Interviewer: What kind of surface does this nanobody cover on its target, a helix-turn-helix transcriptional regulator from Pseudomonadota?

Target: MTTCCEAKESTVAPAIDADELALLCKALAHPARVELLNYLSAFGACYFGSLTDVLPLAASTISQHVSVLKQAGLITGSANEQRVYYCVNAERLAQLKQMIANL

Starting nanobody: EVQLVESGGGVVQPGGSLRLSCVASRISSGLDIMAWYRQTPGNQRDWLATIMNDGRTYYADSVKGRFTVSRDNAKNTVYLQMNSLRPEDTALYYCRDLVNDYWGQGTLVTVSS

Designer: A mostly helical one. Target residues D19 and E20 form an acidic patch beside hydrophobic L23 and basic K26. The site extends over Q64, K70, Q71, G73 and S78, and includes R92 and Q95. Numbering runs sequentially along each chain, not by an antibody scheme. All structures and outcomes here come from a prediction model, and real binding may differ.

Interviewer: With the starting nanobody as the baseline, what does N53→S in CDR2 do?

Designer: It ranks worse. The binder's N53 only grazes target D17 and D19, yet with serine the model finds no reliable pose. Such faint contacts do not explain the loss.

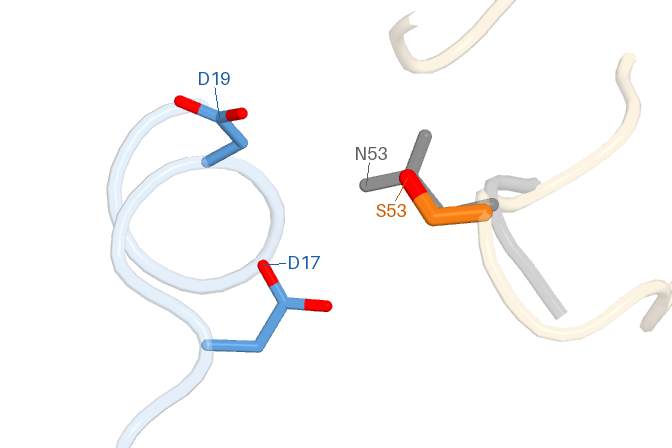
N53→S near target D17 and D19, with the old side chain gray, the new one orange and target residues blue. Throughout, dashed lines are the polar contacts of just the one model drawn; the text counts only contacts that most of the models share.

Interviewer: And L98→V in CDR3?

Designer: This mutant is far less likely to bind, by the model. Leucine rests against target L23 while its backbone hydrogen-bonds to target K26. With valine the complex is uncertain, perhaps because the shorter side chain reaches L23 poorly.

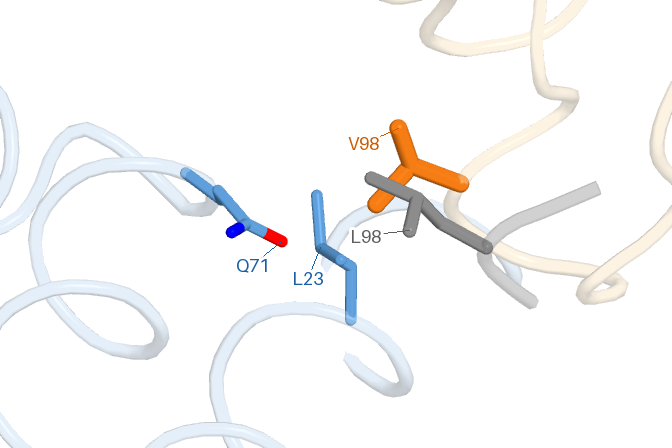
L98→V with target L23 and Q71.

Interviewer: What about R96→K, also in CDR3?

Designer: The ranking is about the same, so arginine stays. It only brushes target Q71, and lysine makes no consistent contact, which suggests that this touch matters little.

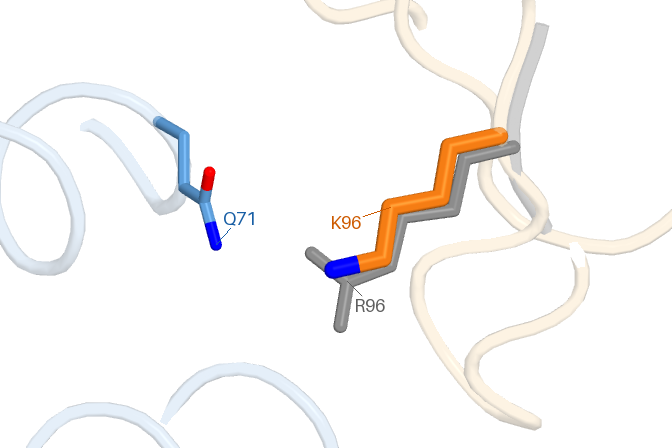
R96→K beside target Q71.

Interviewer: How does N53→E fare?

Designer: It is predicted to impair binding severely. Asparagine's light contact with target D17 and D19 gives way to an unsettled pose. Glutamate may be repelled by those acids, but neutral serine also loses, so asparagine's own shape may matter.

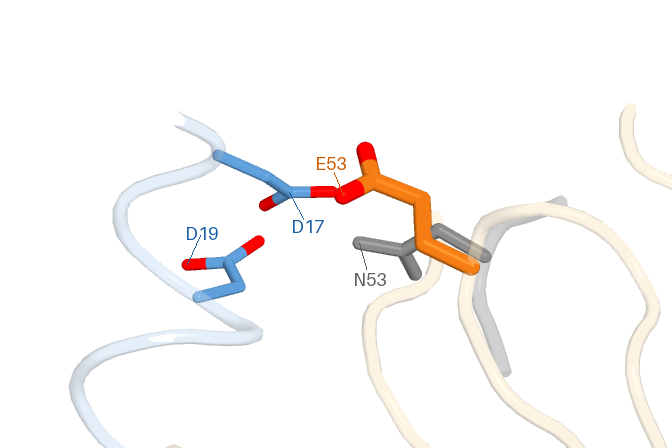
N53→E laid onto the baseline pose, with target D17 and D19.

Interviewer: What happens with I33→N in CDR1?

Designer: It ranks far worse. Isoleucine lies against target D19, E20 and L23, whereas the mutant cannot be placed with confidence. A polar amide is probably a poor substitute for that hydrophobic cover.

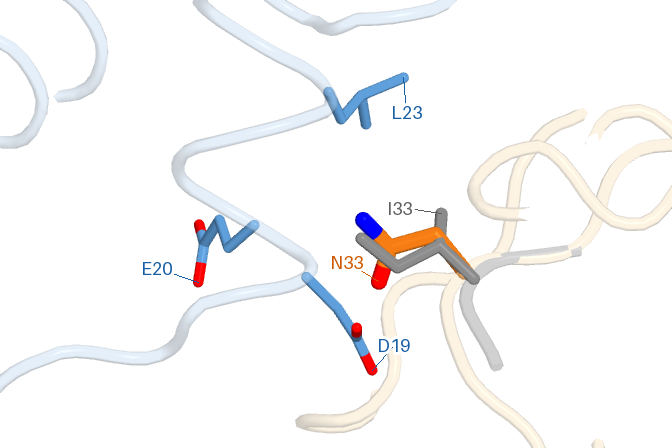
I33→N laid onto the baseline pose, with target D19, E20 and L23.

Interviewer: And R96→V?

Designer: Binding becomes much less likely, by the model, and no dependable pose emerges. Arginine's marginal contact with target Q71 cannot account for that. Since lysine is tolerated, length or positive charge may help, possibly by supporting the binder's own loop.

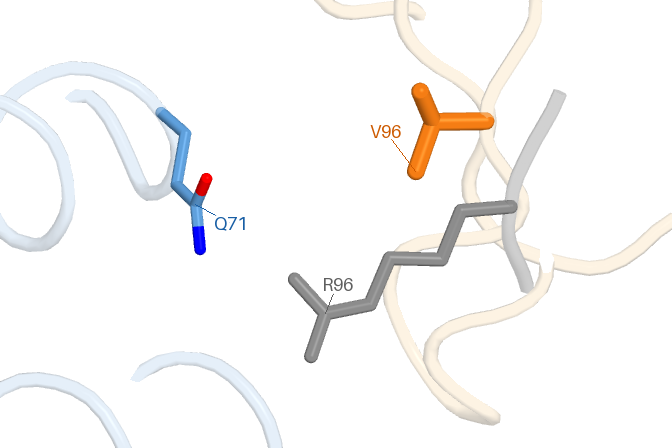
R96→V near target Q71.

Interviewer: What does D32→R do in CDR1?

Designer: It is predicted to improve binding, and becomes the baseline. Aspartate puts a negative charge close to target D19, and arginine turns that likely repulsion into a salt bridge. This seems to outweigh two lost hydrogen bonds, from binder D61 to target S78 and from binder V99's backbone to target K26.

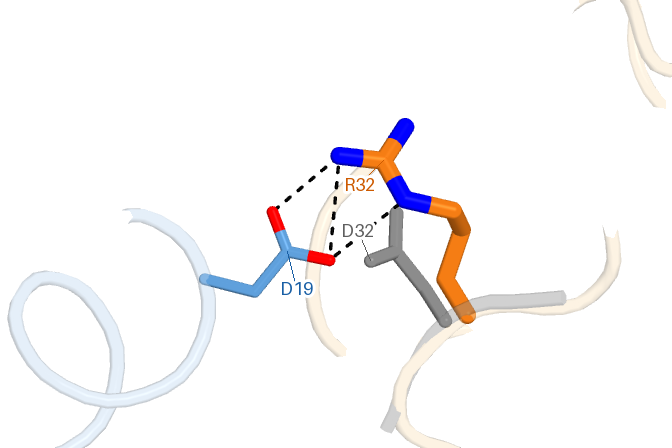
D32→R with target D19.

Interviewer: How does L98→V do with R32 in place?

Designer: It ranks worse than the new baseline. This time there is a pose to read: valine scarcely reaches target L23, and the backbone bond to K26 is gone. Binder D61 also stops packing against target S78. That supports the idea that valine is too short.

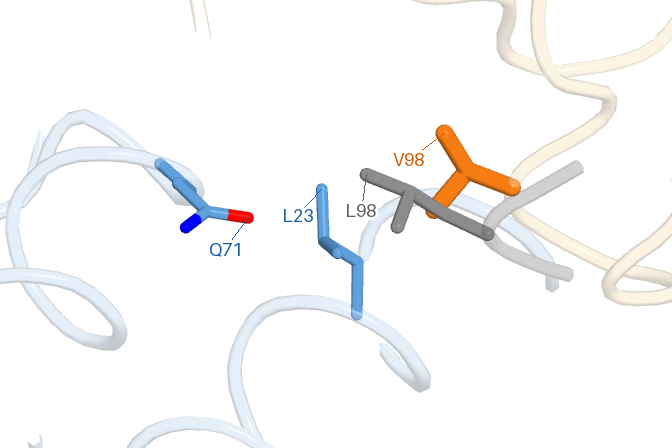
L98→V on the R32 baseline, with target L23 and Q71.

Interviewer: And the larger L98→F?

Designer: The model makes it less likely to bind. Phenylalanine keeps target L23 and adds Q71, against which binder Y37 now packs too. But the backbone bond to target K26 disappears, and the extra packing apparently does not compensate.

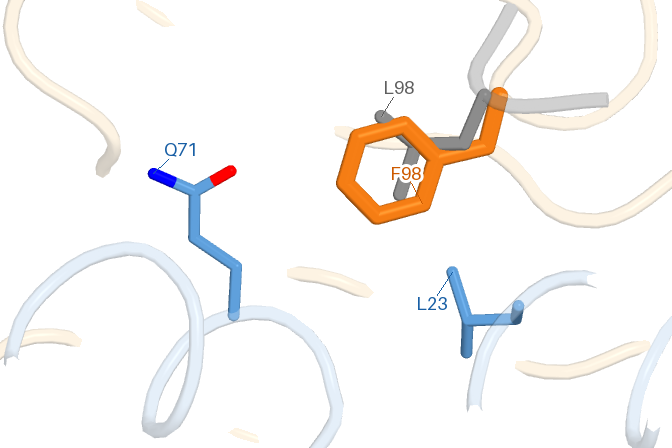
L98→F with target L23 and Q71.

Interviewer: Next door, what about V99→W?

Designer: That ranks far worse. Valine sits against target D19, while tryptophan leaves the model without a trustworthy arrangement. The large ring may simply not fit.

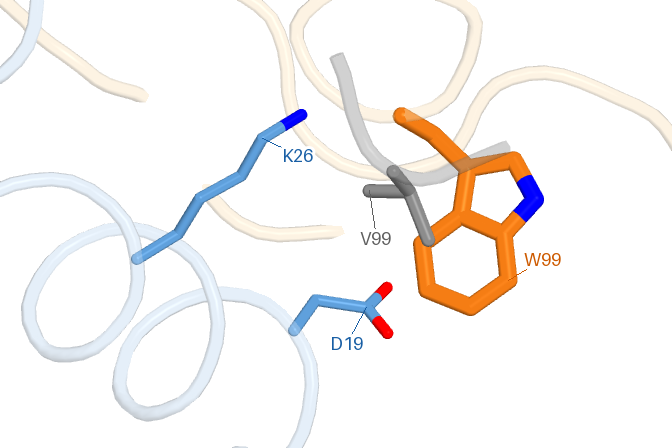
V99→W near target D19 and K26.

Interviewer: What comes of R32→K?

Designer: Predicted binding is essentially unchanged, and the baseline keeps arginine. Lysine retains the salt bridge to target D19 and packs against it, and binder V99 regains its backbone bond to target K26. The positive charge seems to count more than which residue supplies it.

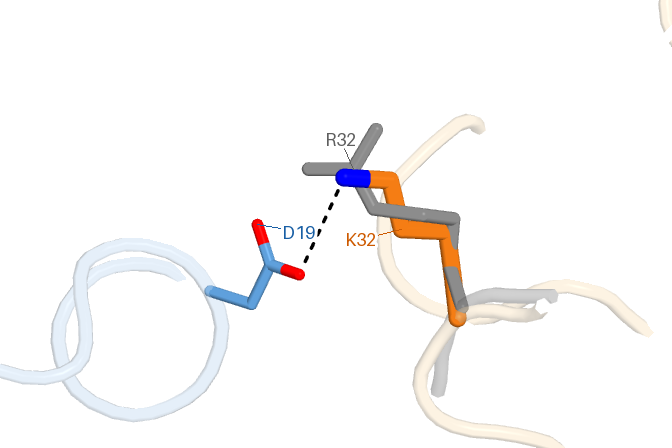
R32→K beside target D19.

Interviewer: And M52→Y in CDR2?

Designer: It is predicted to impair binding. Methionine contacts target L23. Tyrosine keeps that, adds packing with E20 and R92, and hydrogen-bonds to R92 and the backbone of A72. These gains leave the result unexplained, although a flexible side chain may fit with less strain.

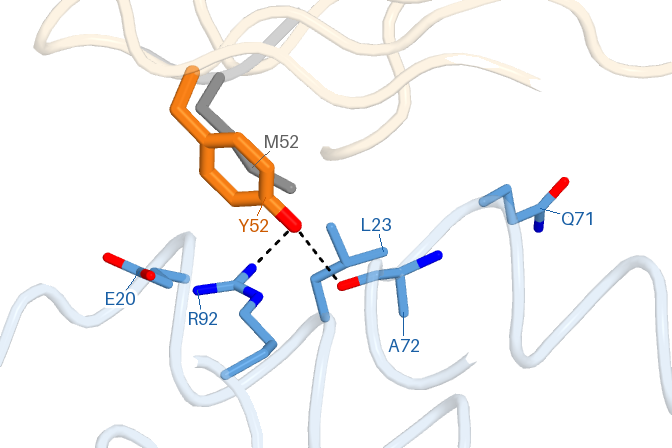
M52→Y among target E20, L23, Q71, A72 and R92.

Interviewer: How does R56→S, in the same loop, compare?

Designer: It ranks worse. Arginine forms a salt bridge with target E20 and a hydrogen bond with Q95, despite lying near positive R92. Serine holds no lasting contact. Elsewhere, binder M52 gains packing with target A72, and target K26 gains a bond to binder V99's backbone and a salt bridge with binder D101. Arginine's long, charged reach appears to be worth more.

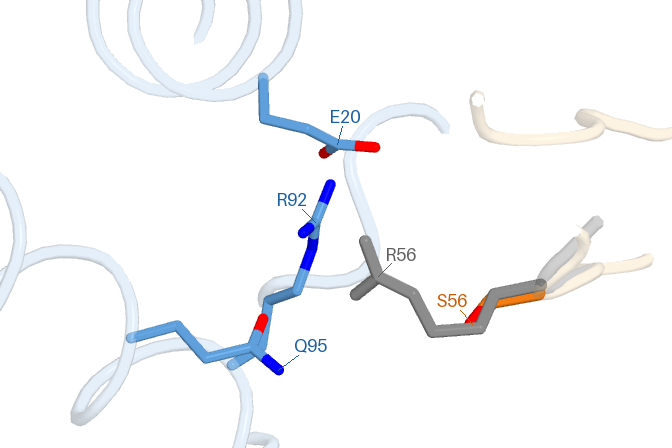
R56→S with target E20, R92 and Q95.

Interviewer: What about V99→R?

Designer: This mutant is less likely to bind, by the model. Arginine preserves valine's packing against target D19 and adds a salt bridge, so the contacts alone give no reason. Taken with tryptophan, it suggests that this position prefers a compact residue.

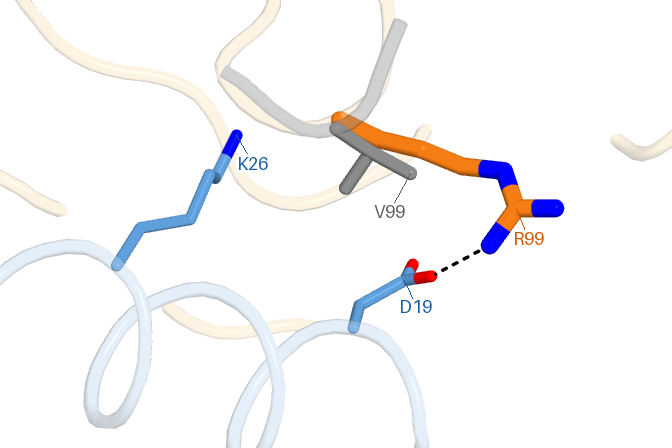
V99→R with target D19 and K26.

Interviewer: And L98→W?

Designer: The change is predicted to impair binding. Tryptophan spreads over target A22, L23 and K26, but loses leucine's backbone bond to K26. Valine and phenylalanine lose it too, so leucine's shape may be what allows both the packing and the bond.

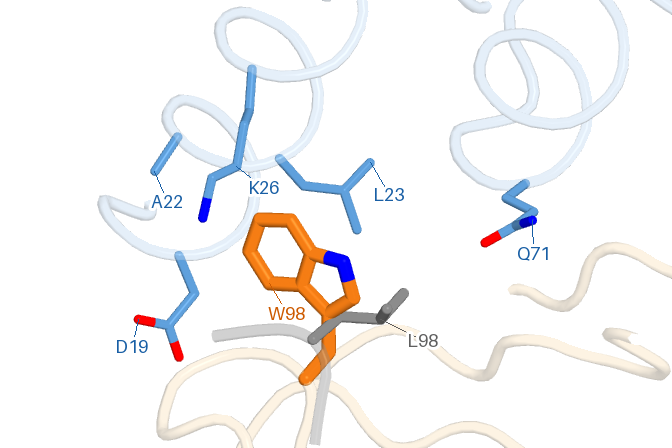
L98→W among target D19, A22, L23, K26 and Q71.

Interviewer: What does Y58→L in CDR2 do?

Designer: It ranks better and is carried forward. Tyrosine lies against target G73 and R92, while leucine keeps only G73, and binder V99's backbone bond to target K26 returns. A smaller side chain may let the binder settle more comfortably. That is tentative, since the same bond returns with R32→K for no gain.

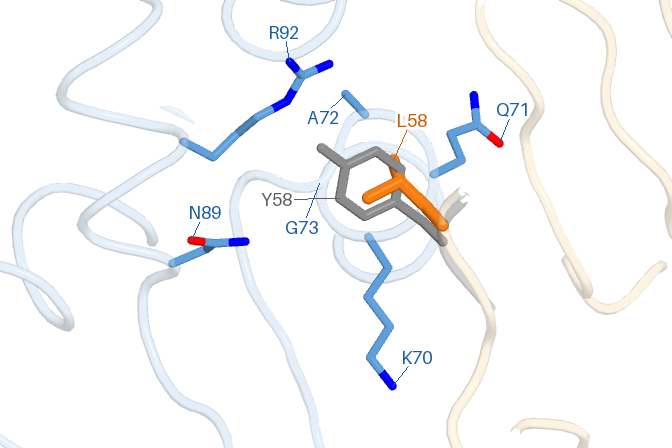
Y58→L with target K70, Q71, A72, G73, N89 and R92.

Interviewer: Which design comes out best overall?

Designer: The one carrying D32→R/Y58→L. It ranks far better than the start, with moderate confidence in the predicted interface.

Final nanobody: EVQLVESGGGVVQPGGSLRLSCVASRISSGLRIMAWYRQTPGNQRDWLATIMNDGRTLYADSVKGRFTVSRDNAKNTVYLQMNSLRPEDTALYYCRDLVNDYWGQGTLVTVSS

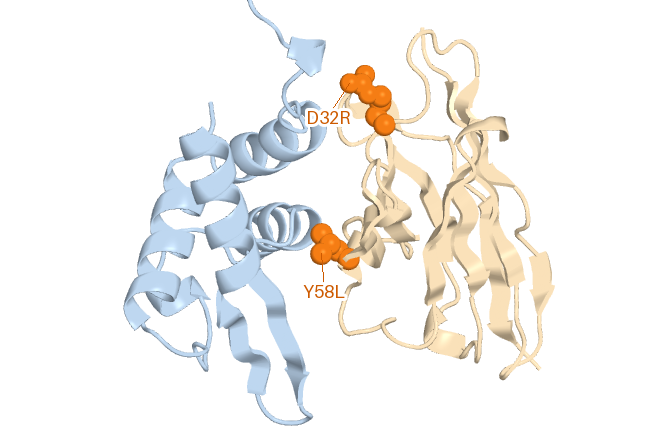
The whole final complex, with the target pale blue, the binder pale orange and the side chains of D32→R/Y58→L as orange spheres.

Interviewer: So what does this target want from a binder?

Designer: The predictions favor positive charge facing its acidic patch: arginine or lysine at binder position 32 for target D19, and arginine at 56 for E20. Binder N53 is also preferred, and hydrogen-bonds to D19 in the final model. Around target L23 they favor non-aromatic hydrophobic residues, the binder's I33, M52 and L98. Compact V99 joins L98 in offering backbone bonds to target K26, leucine at 58 suits target G73, and position 96 does best with a long, basic side chain.

The binder's framework contributes too, with Y37 and W47 meeting target Q71, Q44 meeting Q64, and D61 meeting S78. CDR2's T50 bonds to Q71's backbone. No mutant tests these positions.

The predictions argue against acids near target D19, a polar amide at binder position 33, shortening 56, 96 or 98, and bulky replacements at 52, 98 or 99, even when they add contacts.